Interviewer: The target is an RCK C-terminal domain-containing protein, possibly just one domain of it: MKLFQRKILVQAFQLPLWGQSADEIPPQWLVRRLQSGDLEVNRLGGLTMATPFGVQSCAAGDIVLLTDDDTIQFAKPEDLAKFEVVTGDQLLKAA

The starting binder is a nanobody, numbered sequentially along its chain: EVQLVESGGGLVRAGGSLRLSCAASLRSSSLILAQMGWFRQDPGKEREFVAAISADGSSTSYPDSVKGRFTISKDNARNAVYLQMNNLKPEDTAVYYCAVQVFDKPEMGWPNYWGQGTQVTVSS

Modelled complex:
């Protein structure tokens, strides 16, 4: 039996929380989903979305991930340490 | 569309305490509160982050320079935020600004609103 590994690229945006989140303009993929209503801002400073597996929610300071299959996921900020930061040079080599 | 009313500044000796207060009024039903907090600024310097609290009150954030001395709290019924400042030092002397971040429209992101500021002076 041979084992195979697939790496996926994610784009991440941390929802605003002063002292923790960076001062970043929301990426266009996030803006479009907020405009469409696929993502909604909740009254706890986070986001809510419907998925085939139920309603998912996050809070202020949490991470919104866009995966390479155009899927949104929520993560806690401490979970970013489990990811590898990818540079432009690494992306060029993988292409 | 956001009104902020600050109070509680003044002159205090080193080692003393002050409590700052700020009440926010969101004048549009489309605005969603994201967080409230405090920043401070010395003349000629950039504004410095002091404390933040999430809209539901569940998360707080402080820089190391004030951690353990300052405490932010929130009264959700009044949309009011408080900063308890203990063991004050001369280097805490600054204008303190209440700040609110809200969500309005997706293309606007999360805009900030600022109070007029209140002077805190800590004498030796």
């Amino acid at each position: 039996m041979k084992l195979f590994q697939r790496k996926i690229l994610v784009q991440a945006f941390q929802l605003p929380l002063w002292g923790q989140s960076a001062d970043e303009i929301p990426p266009q993929w996030l803006v479009r989903r907020l405009q469409s209503g696929d993502l909604e801002v909740n009254r706890l400073g986070g986001l809510t979305m419907a998925t085939p597996f139920g309603v998912q929610s996050c809070a202020a300071g949490d991470i919104v991930l866009l995966t390479d299959d155009d899927t949104i996921q929520f993560a806690k900020p401490e979970d970013l340490a489990k990811f590898e930061v990818v540079t432009g040079d690494q992306l060029l080599k993988a292409a | 569309e956001v009104q902020l009313v600050e109070s509680g500044g003044g002159l205090v000796r080193a080692g003393g305490s002050l409590r700052l207060s700020c009440a926010a009024s969101l004048r549009s039903s489309s605005l969603i509160l994201a967080q409230m907090g405090w920043f401070r600024q010395d003349p000629g310097k950039e504004r410095e982050f002091v404390a933040a609290i999430s809209a539901d009150g569940s998360s707080t954030s402080y820089p190391d320079s004030v951690k353990g001395r300052f405490t932010i709290s929130k009264d959700n019924a009044r949309n009011a935020v408080y900063l308890q400042m203990n063991n004050l030092k001369p280097e805490d002397t600054a204008v303190y600004y209440c700040a609110v971040q809200v969500f309005d429209k997706p293309e606007m992101g999360w805009p900030n609103y600022w109070g007029q500021g209140t002077q805190v002076t800590v004498s030796s």

Where do they meet?

Designer: Around the target's loop residue W18, which is surrounded by binder Q35, F39, F49, A52, A99 and Q101. The binder's CDR3 also covers target F13, L15, P16, P26, L34, Q35 and V41, while CDR2 reaches target L44. All structures and binding effects here are computed, not measured.

Interviewer: Binder S54, in CDR2, only grazes target A60. What does S54I do?

Designer: It is predicted to improve binding and becomes the baseline. The isoleucine rests against target L44, probably adding enough hydrophobic contact to outweigh a lost hydrogen bond between binder S61 and the backbone of target W18.

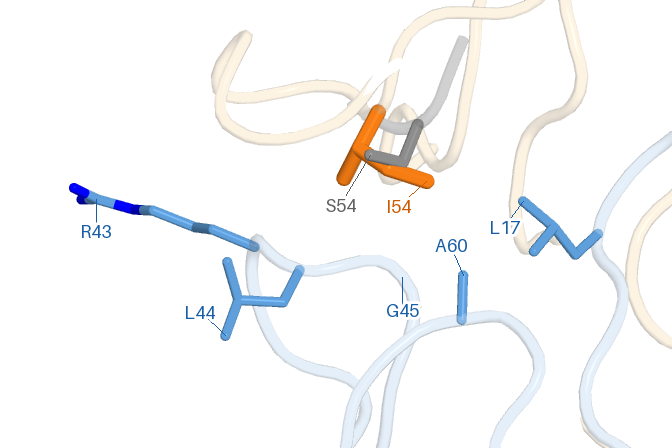
S54I near target R43, L44 and A60, with the old side chain gray, the new one orange and target residues blue. These views use one predicted model apiece and draw its polar contacts as dashes; only those that persist from model to model count as bonds in the text.

Interviewer: Binder I32, in CDR1, lies against target V41, and V100, in CDR3, brushes target W18. What about I32L/V100M?

Designer: Predicted binding is far weaker. Both replacements keep those contacts, but binder F103 trades target L34 for G45, and binder N112 leaves target W18. Losing two beta-branched side chains may disturb the loops, though I can't separate the swaps.

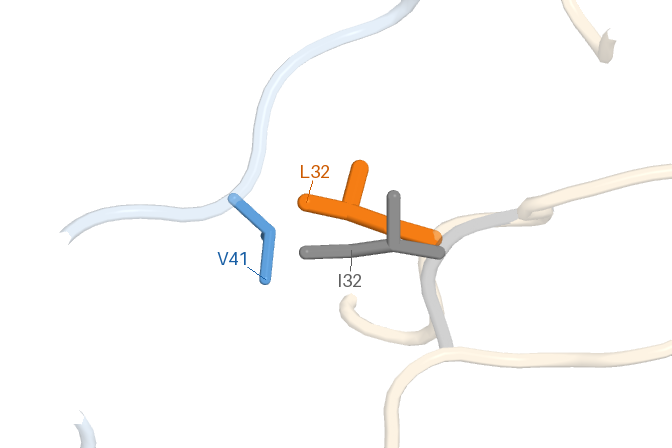
I32L beside target V41.

Interviewer: How does M36F/N112S fare? Binder M36, in CDR1, hardly reaches target W18, while N112, in CDR3, sits against it.

Designer: That mutant ranks lower. The phenylalanine adds bulk without gaining contact, and the serine only skims target W18, perhaps being too short to cover the ring.

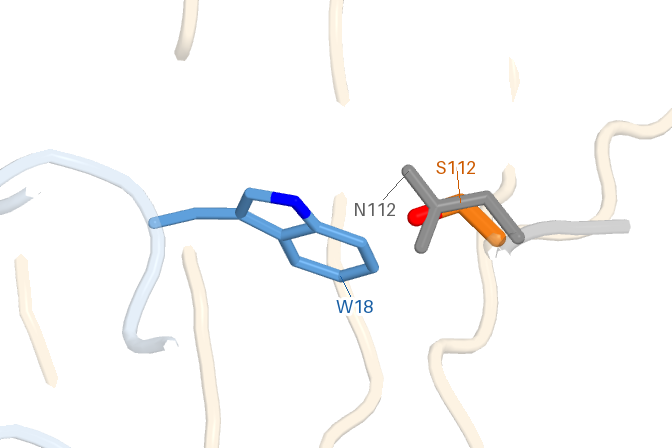
N112S beside target W18.

Interviewer: Binder S61, in CDR2, now lightly touches target W18 and Q20, and Q101, in CDR3, leans on W18. And with S61V/Q101N?

Designer: Predicted affinity is lower, even though the valine meets target L17, G19 and Q20. The shorter asparagine nearly loses target W18, and binder N112 also comes off it. Contacts gained nearby may not compensate for uncovering that tryptophan.

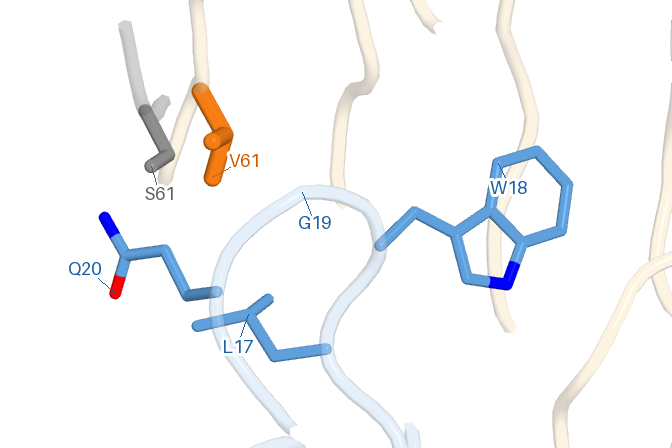
S61V with target L17, W18, G19 and Q20.

Interviewer: Neither G109 nor P111 in the binder's CDR3 has a steady target contact. What comes of G109L/P111K?

Designer: The pair is expected to enhance affinity and joins S54I in the baseline. The leucine settles on target P26, while the lysine finds no steady partner. Binder D56, Q101 and W110 gain target R43, P16 and F13, respectively. Replacing glycine and proline changes backbone freedom, so a better-seated loop could matter as much as the leucine's contact.

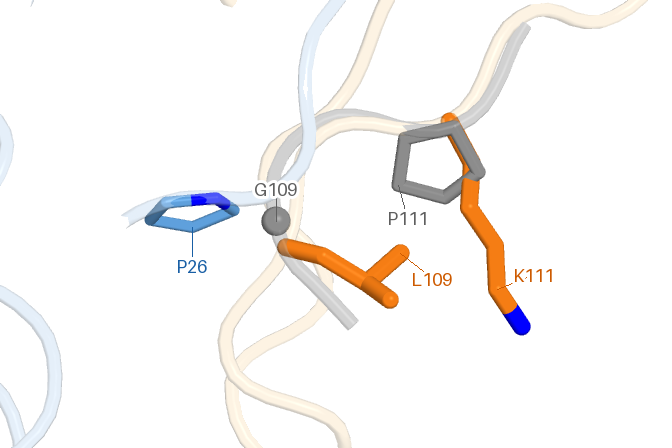
G109L/P111K with target P26.

Interviewer: In CDR3, binder M108 covers target V31, L34 and Q35 on a helix. Binder N112 touches target W18 and hydrogen-bonds to D23. What happens with M108I/N112T?

Designer: Predicted binding is stronger, and both swaps are carried forward. The isoleucine covers the same helix residues. The threonine keeps target W18 and bonds to target E24 through both backbone and side chain. Binder Q101 also bonds to E24, and binder W110 pairs with it backbone to backbone, although binder L109 slips off target P26. That polar network is a plausible reason, but neither swap can take sole credit.

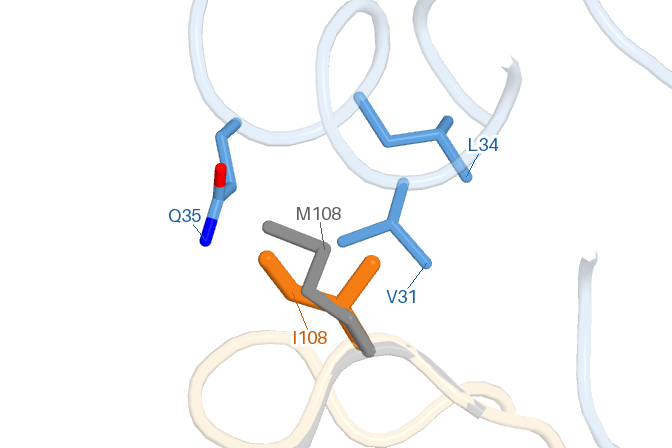
M108I with target V31, L34 and Q35.

Interviewer: Binder G37, in CDR1, makes only glancing contact with target W18. What does G37P give?

Designer: Much lower predicted affinity. The proline presses on target W18, but binder A99 loses that ring and binder Q101 loses its bond to target E24. Glycine probably leaves room the tryptophan needs, and proline may also strain the backbone.

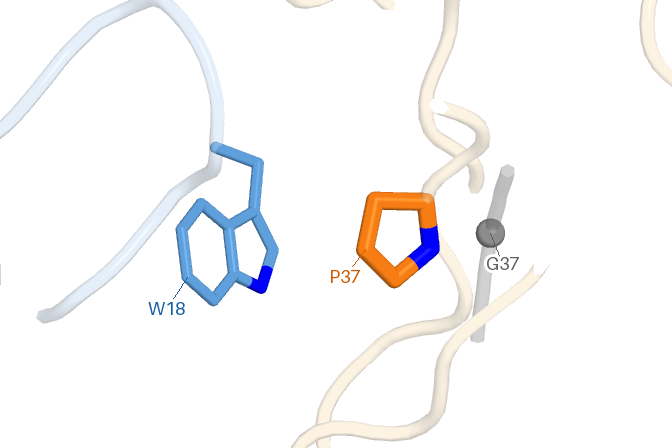
G37P beside target W18.

Interviewer: Binder L109 now just skims target E24 and P26. Binder W110 spans target F13, L15, P16, E24 and P26, with that backbone bond to E24. How about L109Y/W110N?

Designer: It is predicted to impair binding severely. The tyrosine spreads over target L15, P16, P26, L34 and L47, but the asparagine keeps only P16, and binder F103 loses target L34. It seems a neighboring aromatic can't stand in for the tryptophan's broad ring and well-placed backbone.

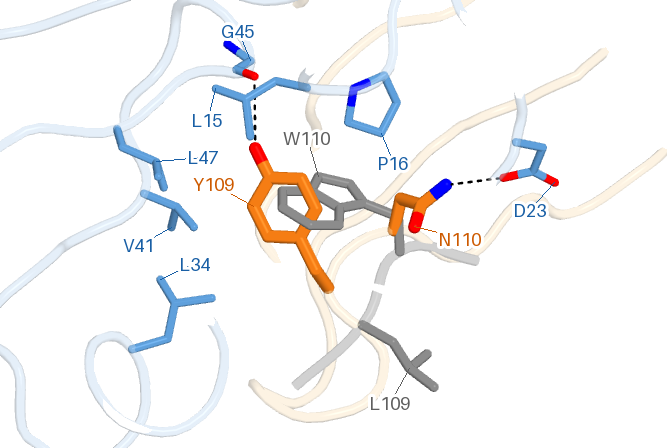
L109Y/W110N with target L15, P16, D23, L34, V41 and L47.

Interviewer: Binder A55, in CDR2, brushes target R43, and binder K111 brushes target E24. What is the effect of A55Q/K111Y?

Designer: The mutant ranks far lower. The glutamine gains nothing and the tyrosine has no steady contact. Binder W110 and T112 each lose a bond to target E24, so changing the residue between them may unsettle that stretch.

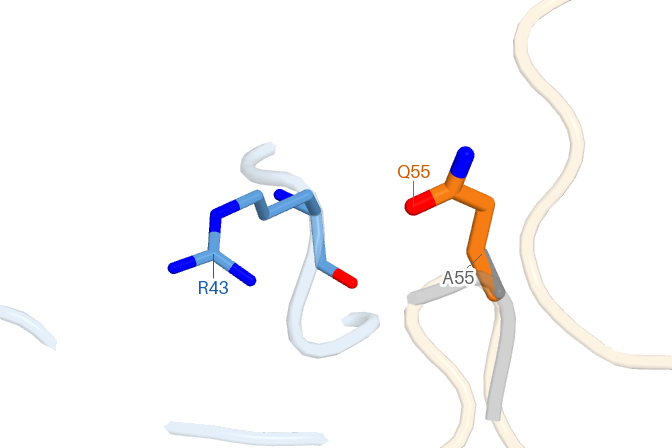
A55Q beside target R43.

Interviewer: Binder D56, in CDR2, rests on target R43, and binder T112 holds target W18 and E24. Where does D56V/T112Y land?

Designer: Predicted binding is much weaker. The valine touches target R43 and L44, and the tyrosine keeps W18 but bonds to D23 instead of E24. Binder Q101 and W110 lose their E24 bonds too. That loss probably matters, as might removing a negative charge beside the arginine.

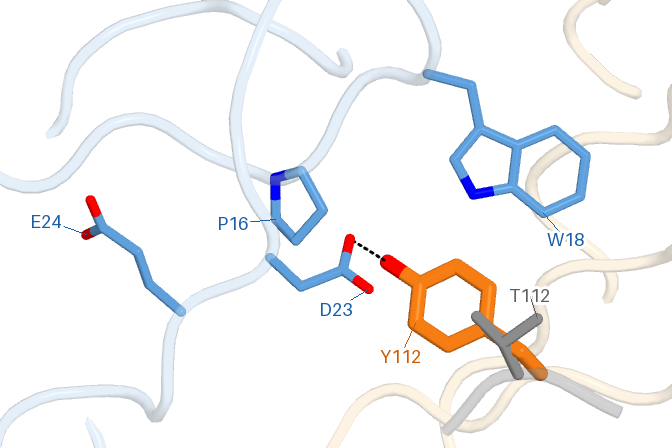
T112Y with target P16, W18, D23 and E24.

Interviewer: Binder I54 sits on target L44, and binder I108 on target V31, L34 and Q35. What if I54S/I108M restores the starting residues?

Designer: That is expected to reduce affinity sharply. The serine leaves target L44, the methionine misses V31, and binder Q101 and W110 lose their bonds to target E24. Since S54I ranks higher on its own, undoing it likely explains some of the drop. Position 108's share is uncertain.

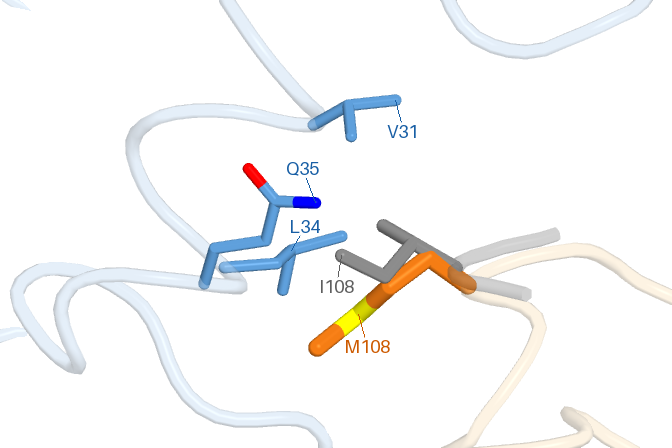
I108M with target V31, L34 and Q35.

Interviewer: Binder S58, in CDR2, is at the fringe of target L44, while binder T112 contacts target W18 and E24. What about S58Y/T112P?

Designer: Predicted affinity falls. Neither new residue holds a steady contact, and binder Q101 and W110 also lose their bonds to target E24. Proline has neither a backbone NH nor a hydroxyl, which could explain why the network comes apart.

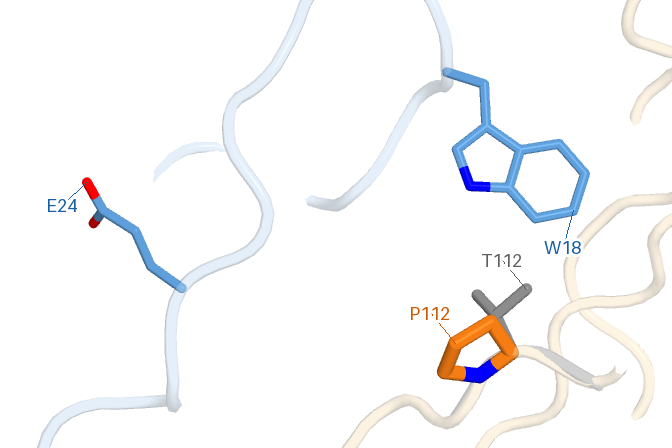
T112P with target W18 and E24.

Interviewer: Take I54F/D56L, where binder I54 meets target L44 and binder D56 meets target R43.

Designer: It ranks far below the baseline. The phenylalanine scarcely reaches target L44, while the leucine stays on R43 without a complementary charge. Binder Q35 loses its bond to the backbone of target W18, and binder Q101 its bond to target E24. Shape and charge appear to count for more here than added hydrophobic bulk.

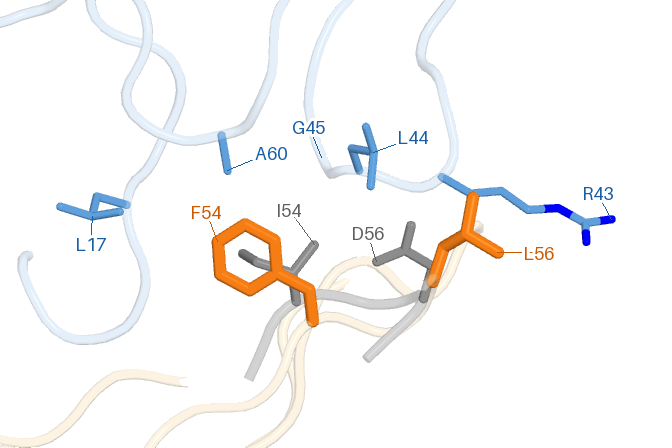
I54F/D56L with target L17, R43, L44 and A60.

Interviewer: Binder K111 has only that light contact with target E24. What does K111R change?

Designer: Predicted binding is essentially unchanged, so the baseline keeps lysine. Arginine touches target E24 just as lightly, suggesting that either long, positive side chain suits this peripheral spot.

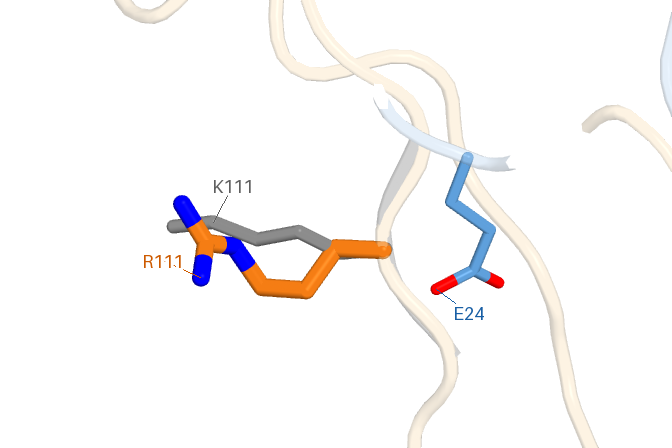
K111R beside target E24.

Interviewer: Binder S58 grazes target L44, and F103, in CDR3, bridges target L34 and V41. How does S58G/F103Q do?

Designer: It is predicted to impair binding greatly, and the binder shifts on the target. The glycine has no steady contact, the glutamine keeps only target V41, and binder I108 loses target L34 as well. A polar amide is probably a poor substitute for a ring between two hydrophobic residues, though the glycine could contribute.

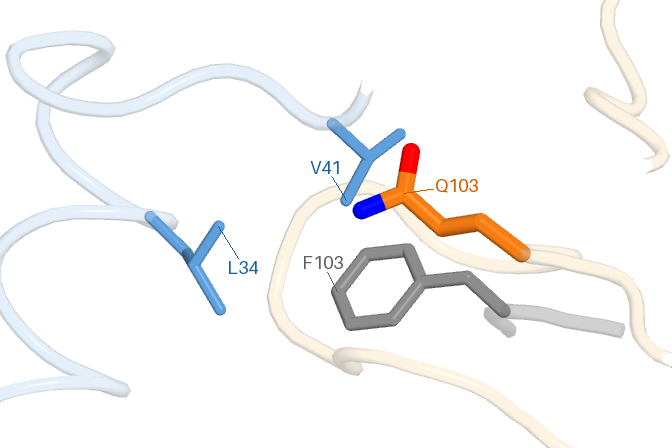
F103Q with target L34 and V41.

Interviewer: Binder I32 contacts target V41, and binder G37 just reaches target W18. What follows from I32L/G37I?

Designer: Predicted affinity is far lower. The leucine keeps target V41. The isoleucine meets target W18, but binder A99 and Q101 lose it, which echoes the apparent crowding with G37P. Both mutants containing I32L rank far lower, yet each has a second swap, so its own effect remains open.

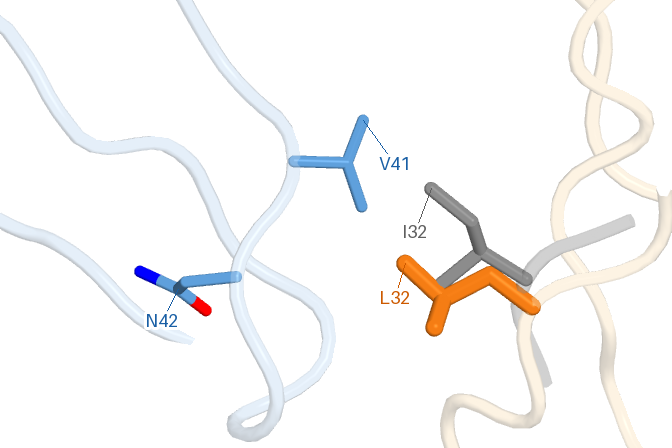
I32L with target V41 and N42.

Interviewer: Binder Q35, in CDR1, lies against target W18 and bonds to its backbone, while binder T112 links target W18 and E24. And Q35N/T112I?

Designer: The pair is expected to reduce affinity substantially. The shorter asparagine touches target L17 and W18 but bonds to the backbone of P16 instead. The isoleucine keeps target W18 and loses both bonds to E24. Hydrophobic contact alone seems not to replace well-placed hydrogen bonds.

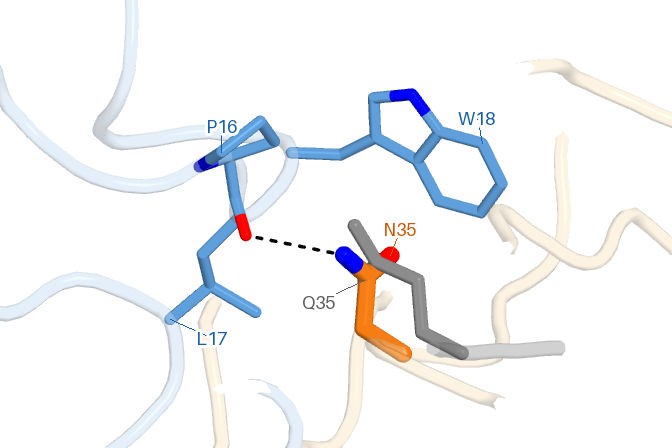
Q35N with target P16, L17 and W18.

Interviewer: Which design comes out best overall?

Designer: The one carrying S54I/M108I/G109L/P111K/N112T, which ranks far higher than the start and has a confidently predicted interface: EVQLVESGGGLVRAGGSLRLSCAASLRSSSLILAQMGWFRQDPGKEREFVAAIIADGSSTSYPDSVKGRFTISKDNARNAVYLQMNNLKPEDTAVYYCAVQVFDKPEILWKTYWGQGTQVTVSS

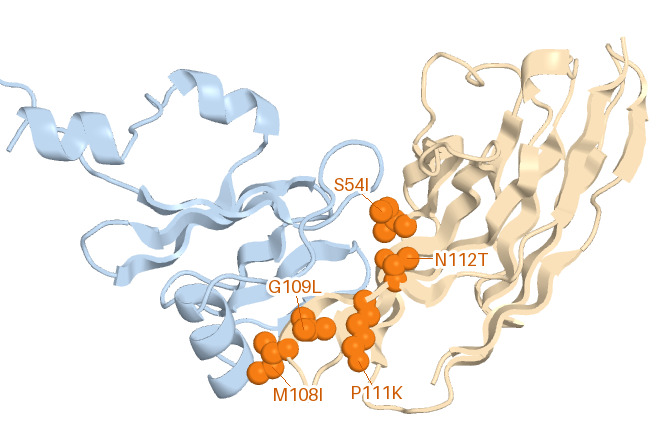
The final complex, with the target pale blue, the binder pale orange and side chains that differ from the start as orange spheres.

Interviewer: So what does this target want from a binder?

Designer: The predictions favor a snug pocket for target W18, lined by binder F39, F49, A52 and A99, with glutamines at 35 and 101 and glycine leaving room at 37. They favor hydrophobic cover nearby: binder W110 over target F13, L15, P16 and P26, binder F103 across target L34 and V41, and isoleucines at binder 32, 54 and 108 against target V41, L44 and the helix, respectively.

On the polar side, they favor hydrogen bonds to target E24 from binder Q101, T112 and the W110 backbone, with lysine or arginine at binder 111 and aspartate at 56 beside target R43. Avoid crowding target W18, making the binder's aromatic anchors polar, or trading the E24 bonds for bulk. Most swaps come in pairs, so these patterns are firmer than the verdict on most individual residues.